Designing a minibinder against an insect GHMP kinase domain protein

The target is a GHMP kinase C-terminal domain-containing protein from Neoptera, possibly just one domain of it. The site combines helices, strands and loops, and the binder is a 75-residue, three-helix miniprotein.

Target sequence: MDQMIATIGRENHAVLIDCRTKVTELVPLNDASLVFVITNSNVKHELASGEYAVRRRQCEQAAAALSKASLRDATLGQLENLKVRDGIDDVIYRRAHHVIGEIARTHQAATILKDTHDAKTFGQLMFVSHQSLKDDYEVSCPELDQLVEIAKSVDGVLGSRMTGGGFGGCTVSLVVKSAVTNLIEKIKNNYNGNPTFYIAKPSQGARIIQL

Starting binder: DDDDEEFTEPEFELLEDMADEADEDDVNAFLIYIILIILLAAMQSSKSKQKPRLEKIAERLSKTFADFIERVDSS

This is the structural model for those sequences.
């Protein structure tokens, strides 16, 4: 039981060796002053399930246009070359641009945390991801967009984005601990719905050698 | 101080729902990474009784995340 995660953290099994390198890259922001705040919009739009199937089919079309089995196998450069060379439907382009871009942003985020521990840039990638989910993948909704815009307006919020498949649900925000109360107050006062909040536990860092 | 040590059942359900939704599509690679950071922090601070449930979620998401990262480099 504990062996799966302890093994992941200590023994570097094949997936864990990659996860340990990526766990090193995923090391919590290593800053006890930062927390994640999960905000539930308490809205879930009922038509969302049909929209997920549409997105999946559009991603399959994009991968096929790129001659790839999956968008995981494509690069933004390949997508742009296809657009210039042959053209591509705007919607199909935007779905691919989002998915390929999100994988690239994930690599960037891991590299930033590994190399510089730059929580500010990590937070900016969260905002960019939300904008992409809104504009390119089109899976946000007014409630999620409002929550992210409110969070962006609060000093001490480094990043915010929707969670899950969209059309309601939650946002996750990266926040300086001292700003959490202000963030919650701003959302309560300005969000048109009835939000609930969950604060993710601060990192303790099992890798902190001194303590 | 009790908040530092344990998730409530609604908080577990939220994490599980987020993980299930994130694991579904390639669109969610960055979200998977964020959830893994949260889970690693929680597992490092949790009492042992909650740890197995968190480990199950983290194991599933770690496999998905590793696959995303490895494929991007091979193209």
């Amino acid at each position: 039981m504990d062996q799966m995660i302890a093994t992941i953290g200590r023994e570097n099994h094949a997936v864990l060796i990659d996860c340990r390198t990526k766990v090193t890259e995923l090391v919590p922001l290593n800053d006890a002053s930062l927390v994640f705040v999960i905000t539930n919009s308490n809205v879930k739009h009922e038509l969302a399930s049909g929209e997920y199937a549409v997105r999946r089919r559009q991603c399959e079309q994009a991968a096929a246009a790129l001659s790839k089995a999956s968008l995981r196998d494509a690069t933004l450069g390949q997508l742009e070359n296809l657009k210039v060379r042959d053209g591509i439907d705007d919607v199909i382009y935007r779905r691919a641009h989002h998915v390929i871009g999100e994988i690239a942003r994930t690599h960037q985020a891991a590299t930033i945390l590994k190399d510089t521990h730059d929580a500010k840039t990590f937070g900016q990638l969260m905002f960019v991801s939300h904008q992409s989910l809104k504009d390119d993948y089109e899976v946000s909704c007014p409630e999620l967009d409002q929550l992210v815009e409110i969070a962006k307006s609060v000093d001490g919020v480094l990043g915010s984005r929707m969670t899950g498949g969209g059309f309601g649900g939650c946002t996750v925000s990266l926040v300086v601990k001292s700003a959490v109360t202000n963030l919650i107050e701003k959302i309560k006062n300005n969000y048109n719905g009835n939000p609930t909040f969950y604060i993710a536990k601060p990192s303790q860092g099992a890798r902190i050698i001194q303590l | 101080d009790d908040d530092d040590e344990e998730f409530t059942e609604p908080e577990f359900e939220l994490l599980e729902d987020m993980a299930d939704e994130a694991d579904e599509d390639d669109v969610n690679a960055f979200l998977i990474y964020i959830i893994l950071i949260i889970l690693l922090a929680a597992m490092q601070s949790s009492k042992s009784k909650q740890k197995p449930r968190l480990e199950k979620i983290a194991e599933r998401l770690s496999k998905t995340f590793a696959d995303f990262i490895e494929r991007v480099d091979s193209s």

All structures and effects on binding here are computed, not measured. Substitutions are always in the binder. Each variant is built from and compared with the reference, the best design so far.

Q: True or false: Ile34→Arg/Met43→Leu/Phe65→Met strengthens predicted binding.

A: False; it gets far weaker, and no reliable pose emerges. In the reference, Ile34 of helix 2 nestles among target Phe36, Phe122, Met126, Val172 and Arg161. A charge probably suits this greasy, arginine-flanked pocket poorly, though replacing Phe65 may also matter.

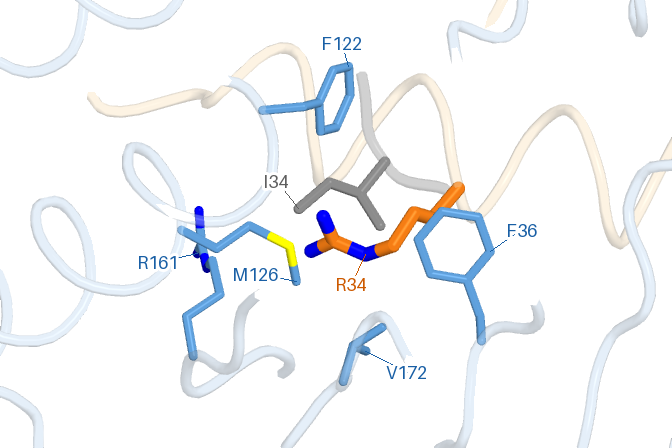
Ile34→Arg near target Phe36, Phe122 and Arg161, with the old side chain gray, the new orange and target residues blue. Dashes in these pictures mark polar contacts in a single prediction; the description keeps to bonds found in a majority of the models.

Q: How would you describe the impact of Glu5→Tyr/Val27→Lys/Ala29→Gln on predicted binding?

A: Negligible, most likely. In the loop before helix 2, Lys27 gives up target Val99 but keeps Tyr137 and forms a backbone hydrogen bond with His98. Gln29 only grazes target Thr106. Gains and losses may cancel.

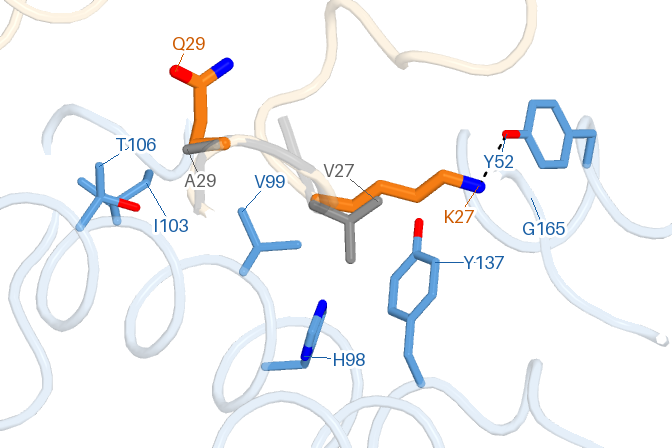
Val27→Lys/Ala29→Gln near target His98, Thr106 and Tyr137.

Q: If I introduce Phe12→Gln/Val27→Ala/Tyr33→Leu, does predicted binding go down?

A: No, it goes up, and this becomes the reference. On helix 2, Leu33 keeps target Ala109, Ala110 and Leu113 while releasing Glu25, Leu26 and Phe122. Ala27 makes the same contacts Lys27 did, and Gln12 makes no lasting ones. Smaller side chains may let the binder settle better, but no substitution is isolated.

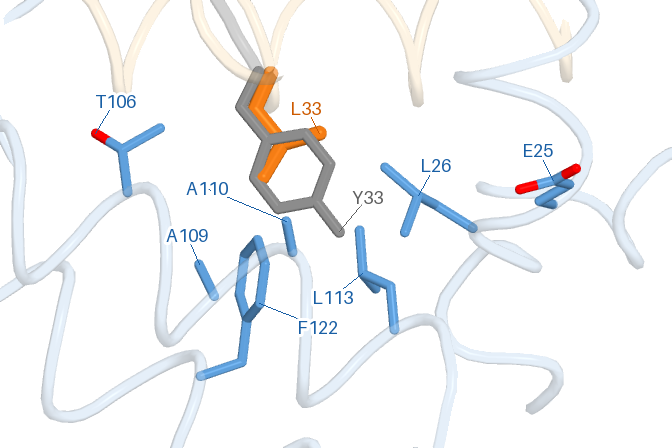
Tyr33→Leu near target Ala109, Ala110 and Leu113.

Q: Is the Asp25→Asn/Phe30→Pro variant predicted to bind less well than the reference?

A: Yes, far less well, with no dependable pose. Phe30, early in helix 2, lies against target Phe122, Leu125 and Met126, and its backbone hydrogen-bonds to Thr106. Proline lacks both the reach and the amide hydrogen, making it the likelier culprit.

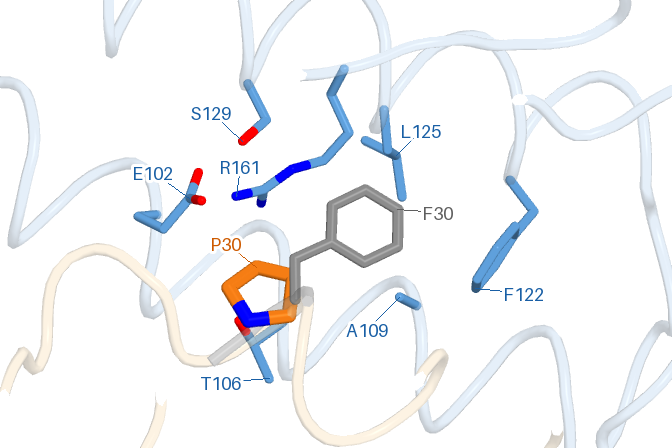
Phe30→Pro near target Thr106, Phe122 and Leu125.

Q: True or false: Glu11→Arg/Glu21→Leu/Ala58→Val strengthens predicted binding.

A: False; it is essentially unchanged. On helix 1, Arg11 hydrogen-bonds to target Tyr198, which glutamate rested against. Leu21 stays beside target Gly164 but cannot hydrogen-bond to the Gly165 backbone, so the trade may be even.

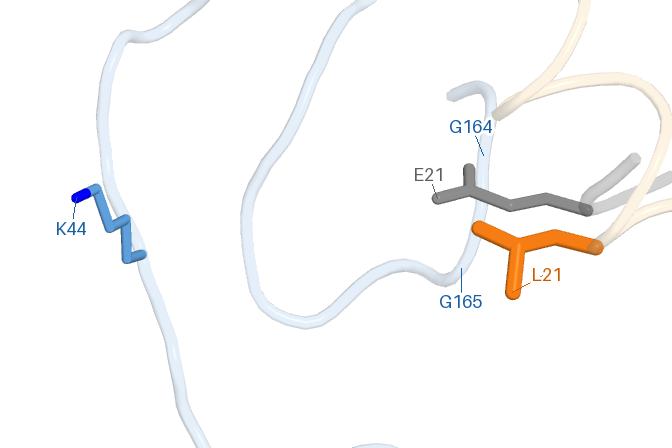
Glu21→Leu near target Gly164 and Gly165.

Q: What impact does Met43→Gln/Glu55→Asp have on predicted binding?

A: Negligible, most likely. Neither original residue holds the target steadily, and afterwards Gln43 merely brushes target Arg20. Both positions seem peripheral.

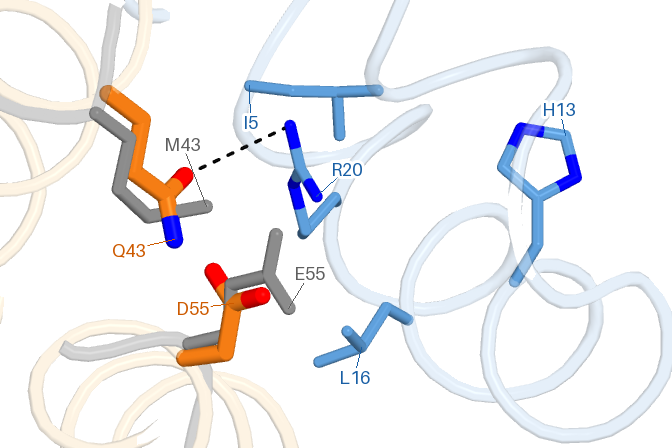
Met43→Gln/Glu55→Asp with target Leu16 and Arg20.

Q: If I introduce Ala29→Tyr/Ala41→Leu/Ala66→Gln, does predicted binding drop?

A: No, it holds steady. Tyr29 still meets target Thr106, Leu41 on helix 2 adds Ala200 to its Pro202 contact, and Gln66 leaves Lys22. The extra bulk apparently fits without helping.

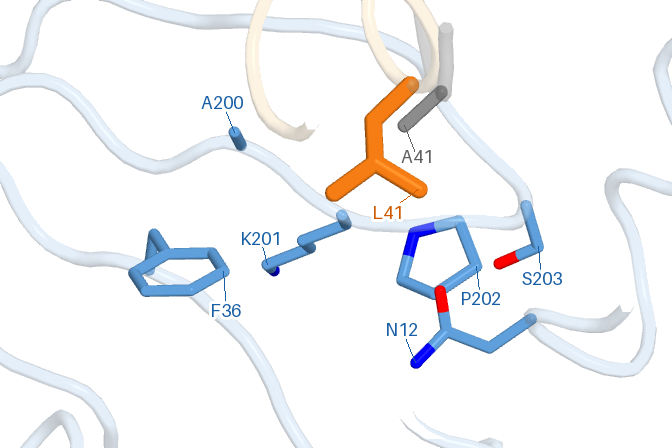
Ala41→Leu near target Ala200 and Pro202.

Q: Is the Glu11→Asp/Ile38→Val/Ala41→Asn variant expected to bind less well than the reference?

A: No, about as well. Asp11 loses target Tyr198 and Asn41 loses Pro202, while Val38 on helix 2 keeps Phe36 but not Ala200. Binder Phe7 finds new hydrophobic partners in the shifted pose, perhaps compensating.

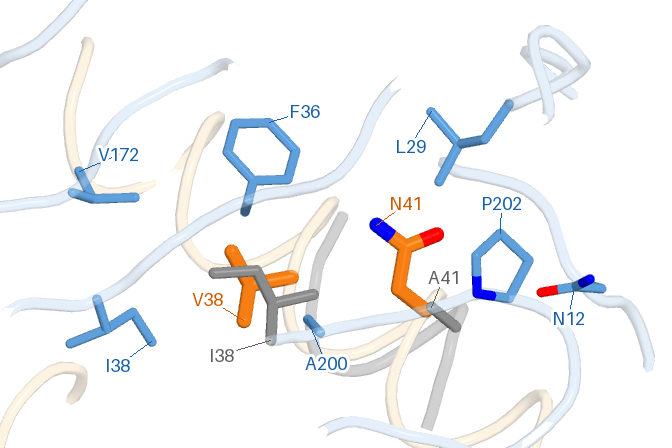
Ile38→Val/Ala41→Asn near target Phe36, Ala200 and Pro202.

Q: True or false: Glu11→Gln/Ala29→Ser/Arg71→Ala strengthens predicted binding.

A: False; it stays about the same. Ser29 adds a hydrogen bond to target Thr106, Ala71 on helix 3 removes a positive charge beside target Arg72, and Gln11 keeps Tyr198. The contacts do not explain why this brings no gain.

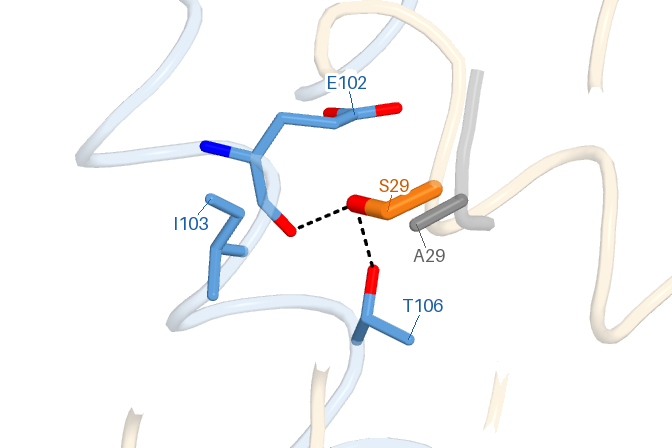
Ala29→Ser near target Thr106.

Q: How would you describe the impact of Lys63→Gln/Ile69→Leu on predicted binding?

A: Negligible, most likely. On helix 3, Gln63 picks up target Met4 and Leu69 picks up Lys22, while binder Leu33 loses target Ala110. These exchanges seem to count for little.

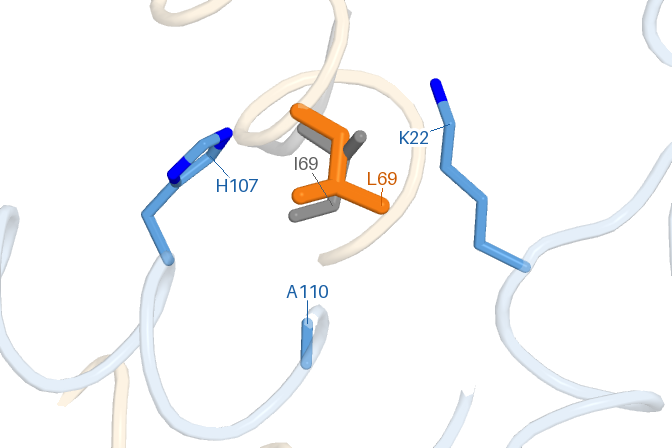
Ile69→Leu near target Lys22 and His107.

Q: If I introduce Glu11→Ala/Ile34→Arg/Leu40→Tyr, does predicted binding go down?

A: Yes, sharply, and no trustworthy pose remains. Position 11 has tolerated several replacements, and Leu40 hardly reaches the target. Arg34 has now accompanied two collapses with different companions, which suggests that the pocket around target Phe36 and Met126 needs a nonpolar occupant.

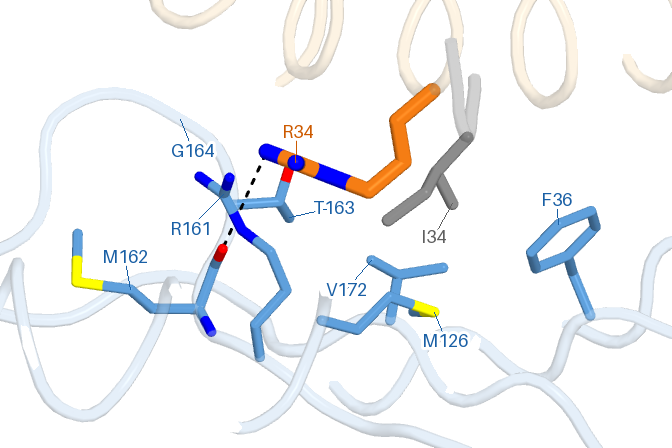
Ile34→Arg near target Phe36, Met126 and Arg161.

Q: Is the Glu6→Pro/Asp23→Leu/Ala29→Gly variant predicted to bind less well than the reference?

A: No, it is predicted to bind better and becomes the reference. Pro6, in the N-terminal loop, gains a main-chain hydrogen bond with target Ala206, while Leu23 has no steady partner. Gly29 eases off target Thr106, and binder Phe30 now leans on it. Glycine may make room there, but the credit cannot be divided.

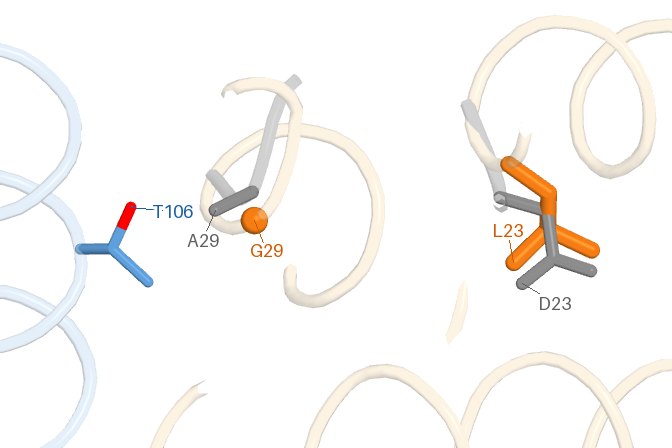
Ala29→Gly/Asp23→Leu with target Thr106.

Q: True or false: Asp3→Tyr/Leu14→Tyr/Lys51→Phe strengthens predicted binding.

A: False; it gets weaker. Tyr3 loses a backbone hydrogen bond to target Arg207. On helix 1, Tyr14 keeps target Cys170 but loses Tyr198, perhaps because the ring fits less neatly than leucine. Phe51 finds no partner.

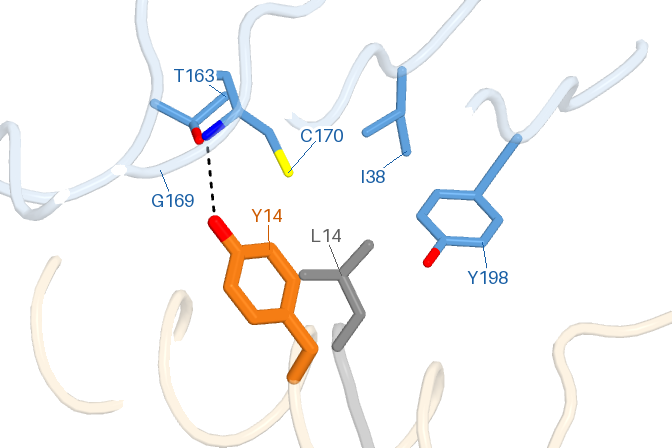
Leu14→Tyr near target Cys170 and Tyr198.

Q: What impact does Glu21→Trp/Ile38→Leu/Leu40→Ile have on predicted binding?

A: Negative, most likely. Trp21 swaps target Phe167 for Tyr52, Gly164 and Gly165, Leu38 loses Ala200, and Ile40 moves from Ile17 to Val23. Despite its new contacts, tryptophan may crowd the target's glycine-rich loop, though the cause is not isolated.

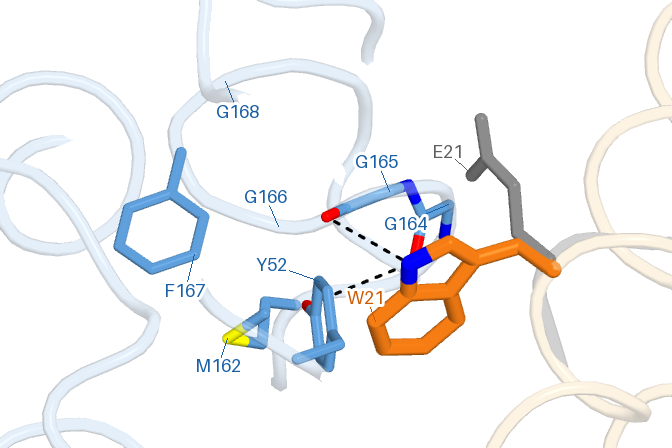
Glu21→Trp near target Tyr52, Gly164 and Gly165.

Q: If I introduce Phe7→Met/Ile69→Met, does predicted binding drop?

A: No, it holds steady. Met7 trades target Ala206 for Tyr198, and the longer Met69 reaches His107 and Ala110. Meanwhile binder Leu14 and Ile37 lose target Tyr198 and Phe122 respectively, possibly offsetting the gain.

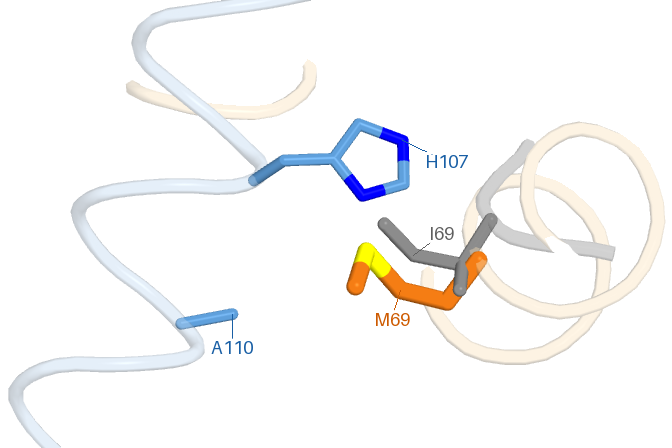
Ile69→Met near target His107 and Ala110.

Q: Is the Pro6→Glu/Phe30→Leu/Ser62→Pro variant expected to bind less well than the reference?

A: Yes, far less well. Glu6 loses the bond to target Ala206. Leu30 keeps target Leu125 and Met126, gives up Ala109, Phe122 and Ser129, and adds a backbone hydrogen bond to Glu102. Pro62 puts a helix breaker inside helix 3. Any of these could contribute.

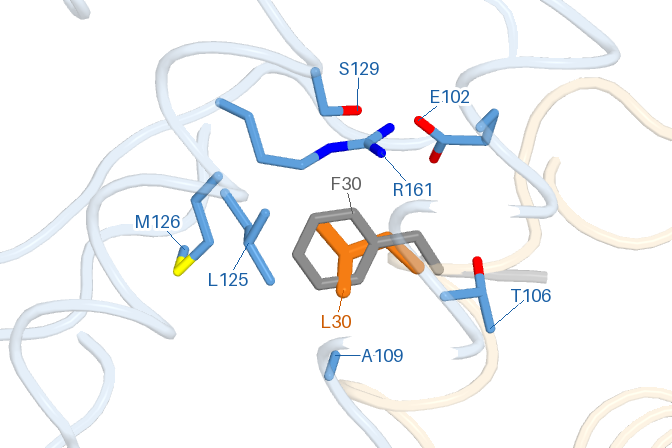
Phe30→Leu near target Glu102, Leu125 and Met126.

Q: True or false: Leu31→Glu/Ile38→Leu strengthens predicted binding.

A: False; it gets weaker. On helix 2, Glu31 replaces leucine's packing against target Arg161 with a salt bridge and hydrogen-bonds to Thr163 and Gly164. However, binder Ile34 and Ile37 both lose target Phe122, so the polar bonds may come at the expense of hydrophobic fit. Leu38, shared with another weakened variant, is also suspect.

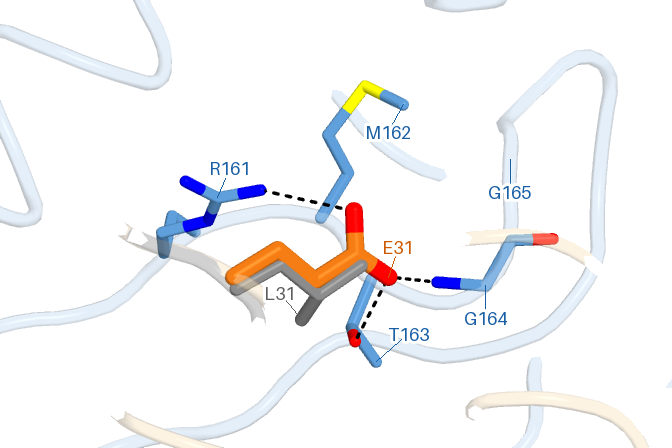
Leu31→Glu near target Arg161, Thr163 and Gly164.

Q: How would you describe the impact of Glu21→Gln/Phe30→Leu on predicted binding?

A: Strongly positive, most likely, and this becomes the reference. Gln21 leaves target Phe167 to rest against Gly164 and hydrogen-bond to the Gly165 backbone. Leu30 again trades the ring's wider reach for contact with target Leu125 and Met126, with backbone bonds to Glu102 and Thr106. Its earlier setback therefore probably owes more to Pro62 or Glu6, though neither substitution here is tested alone.

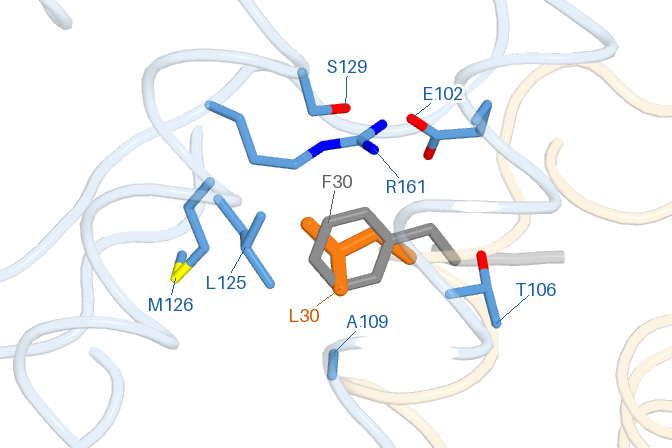
Phe30→Leu near target Glu102, Thr106 and Leu125.

This last variant is the best overall, predicted to bind far better than the start. It carries Glu6→Pro/Phe12→Gln/Glu21→Gln/Asp23→Leu/Val27→Ala/Ala29→Gly/Phe30→Leu/Tyr33→Leu.

Final binder: DDDDEPFTEPEQELLEDMADQALEDDANGLLILIILIILLAAMQSSKSKQKPRLEKIAERLSKTFADFIERVDSS

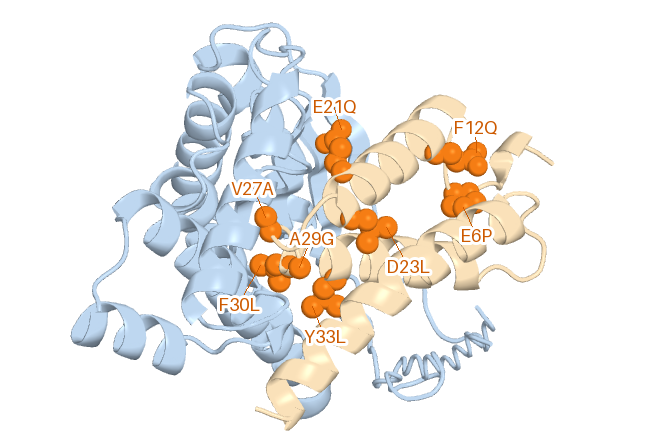
The final complex, with the target pale blue, the binder pale orange and side chains that differ from the start as orange spheres.

The predictions favor an aliphatic face on helix 2: binder Leu30, Leu33, Ile34, Ile37 and Ile38 against the patch formed by target Phe36, Leu113, Phe122, Leu125 and Met126. They also favor small residues at binder positions 27 and 29, where the backbone bonds to target His98, Glu102 and Thr106. Helix 1 contributes Leu14 against target Tyr198 and a neutral, polar Gln21 at the glycine-rich loop. Binder Asp26 and Asp67 pair with target Arg72, while helix 3 covers target Ile103 and His107. Binder positions 11, 41 and 69 look tolerant.

Judging from combined substitutions, the predictions argue most against arginine at binder position 34 and proline at 30 or 62, and more tentatively against bulky rings at 14 or 21, glutamate at 31 and leucine at 38.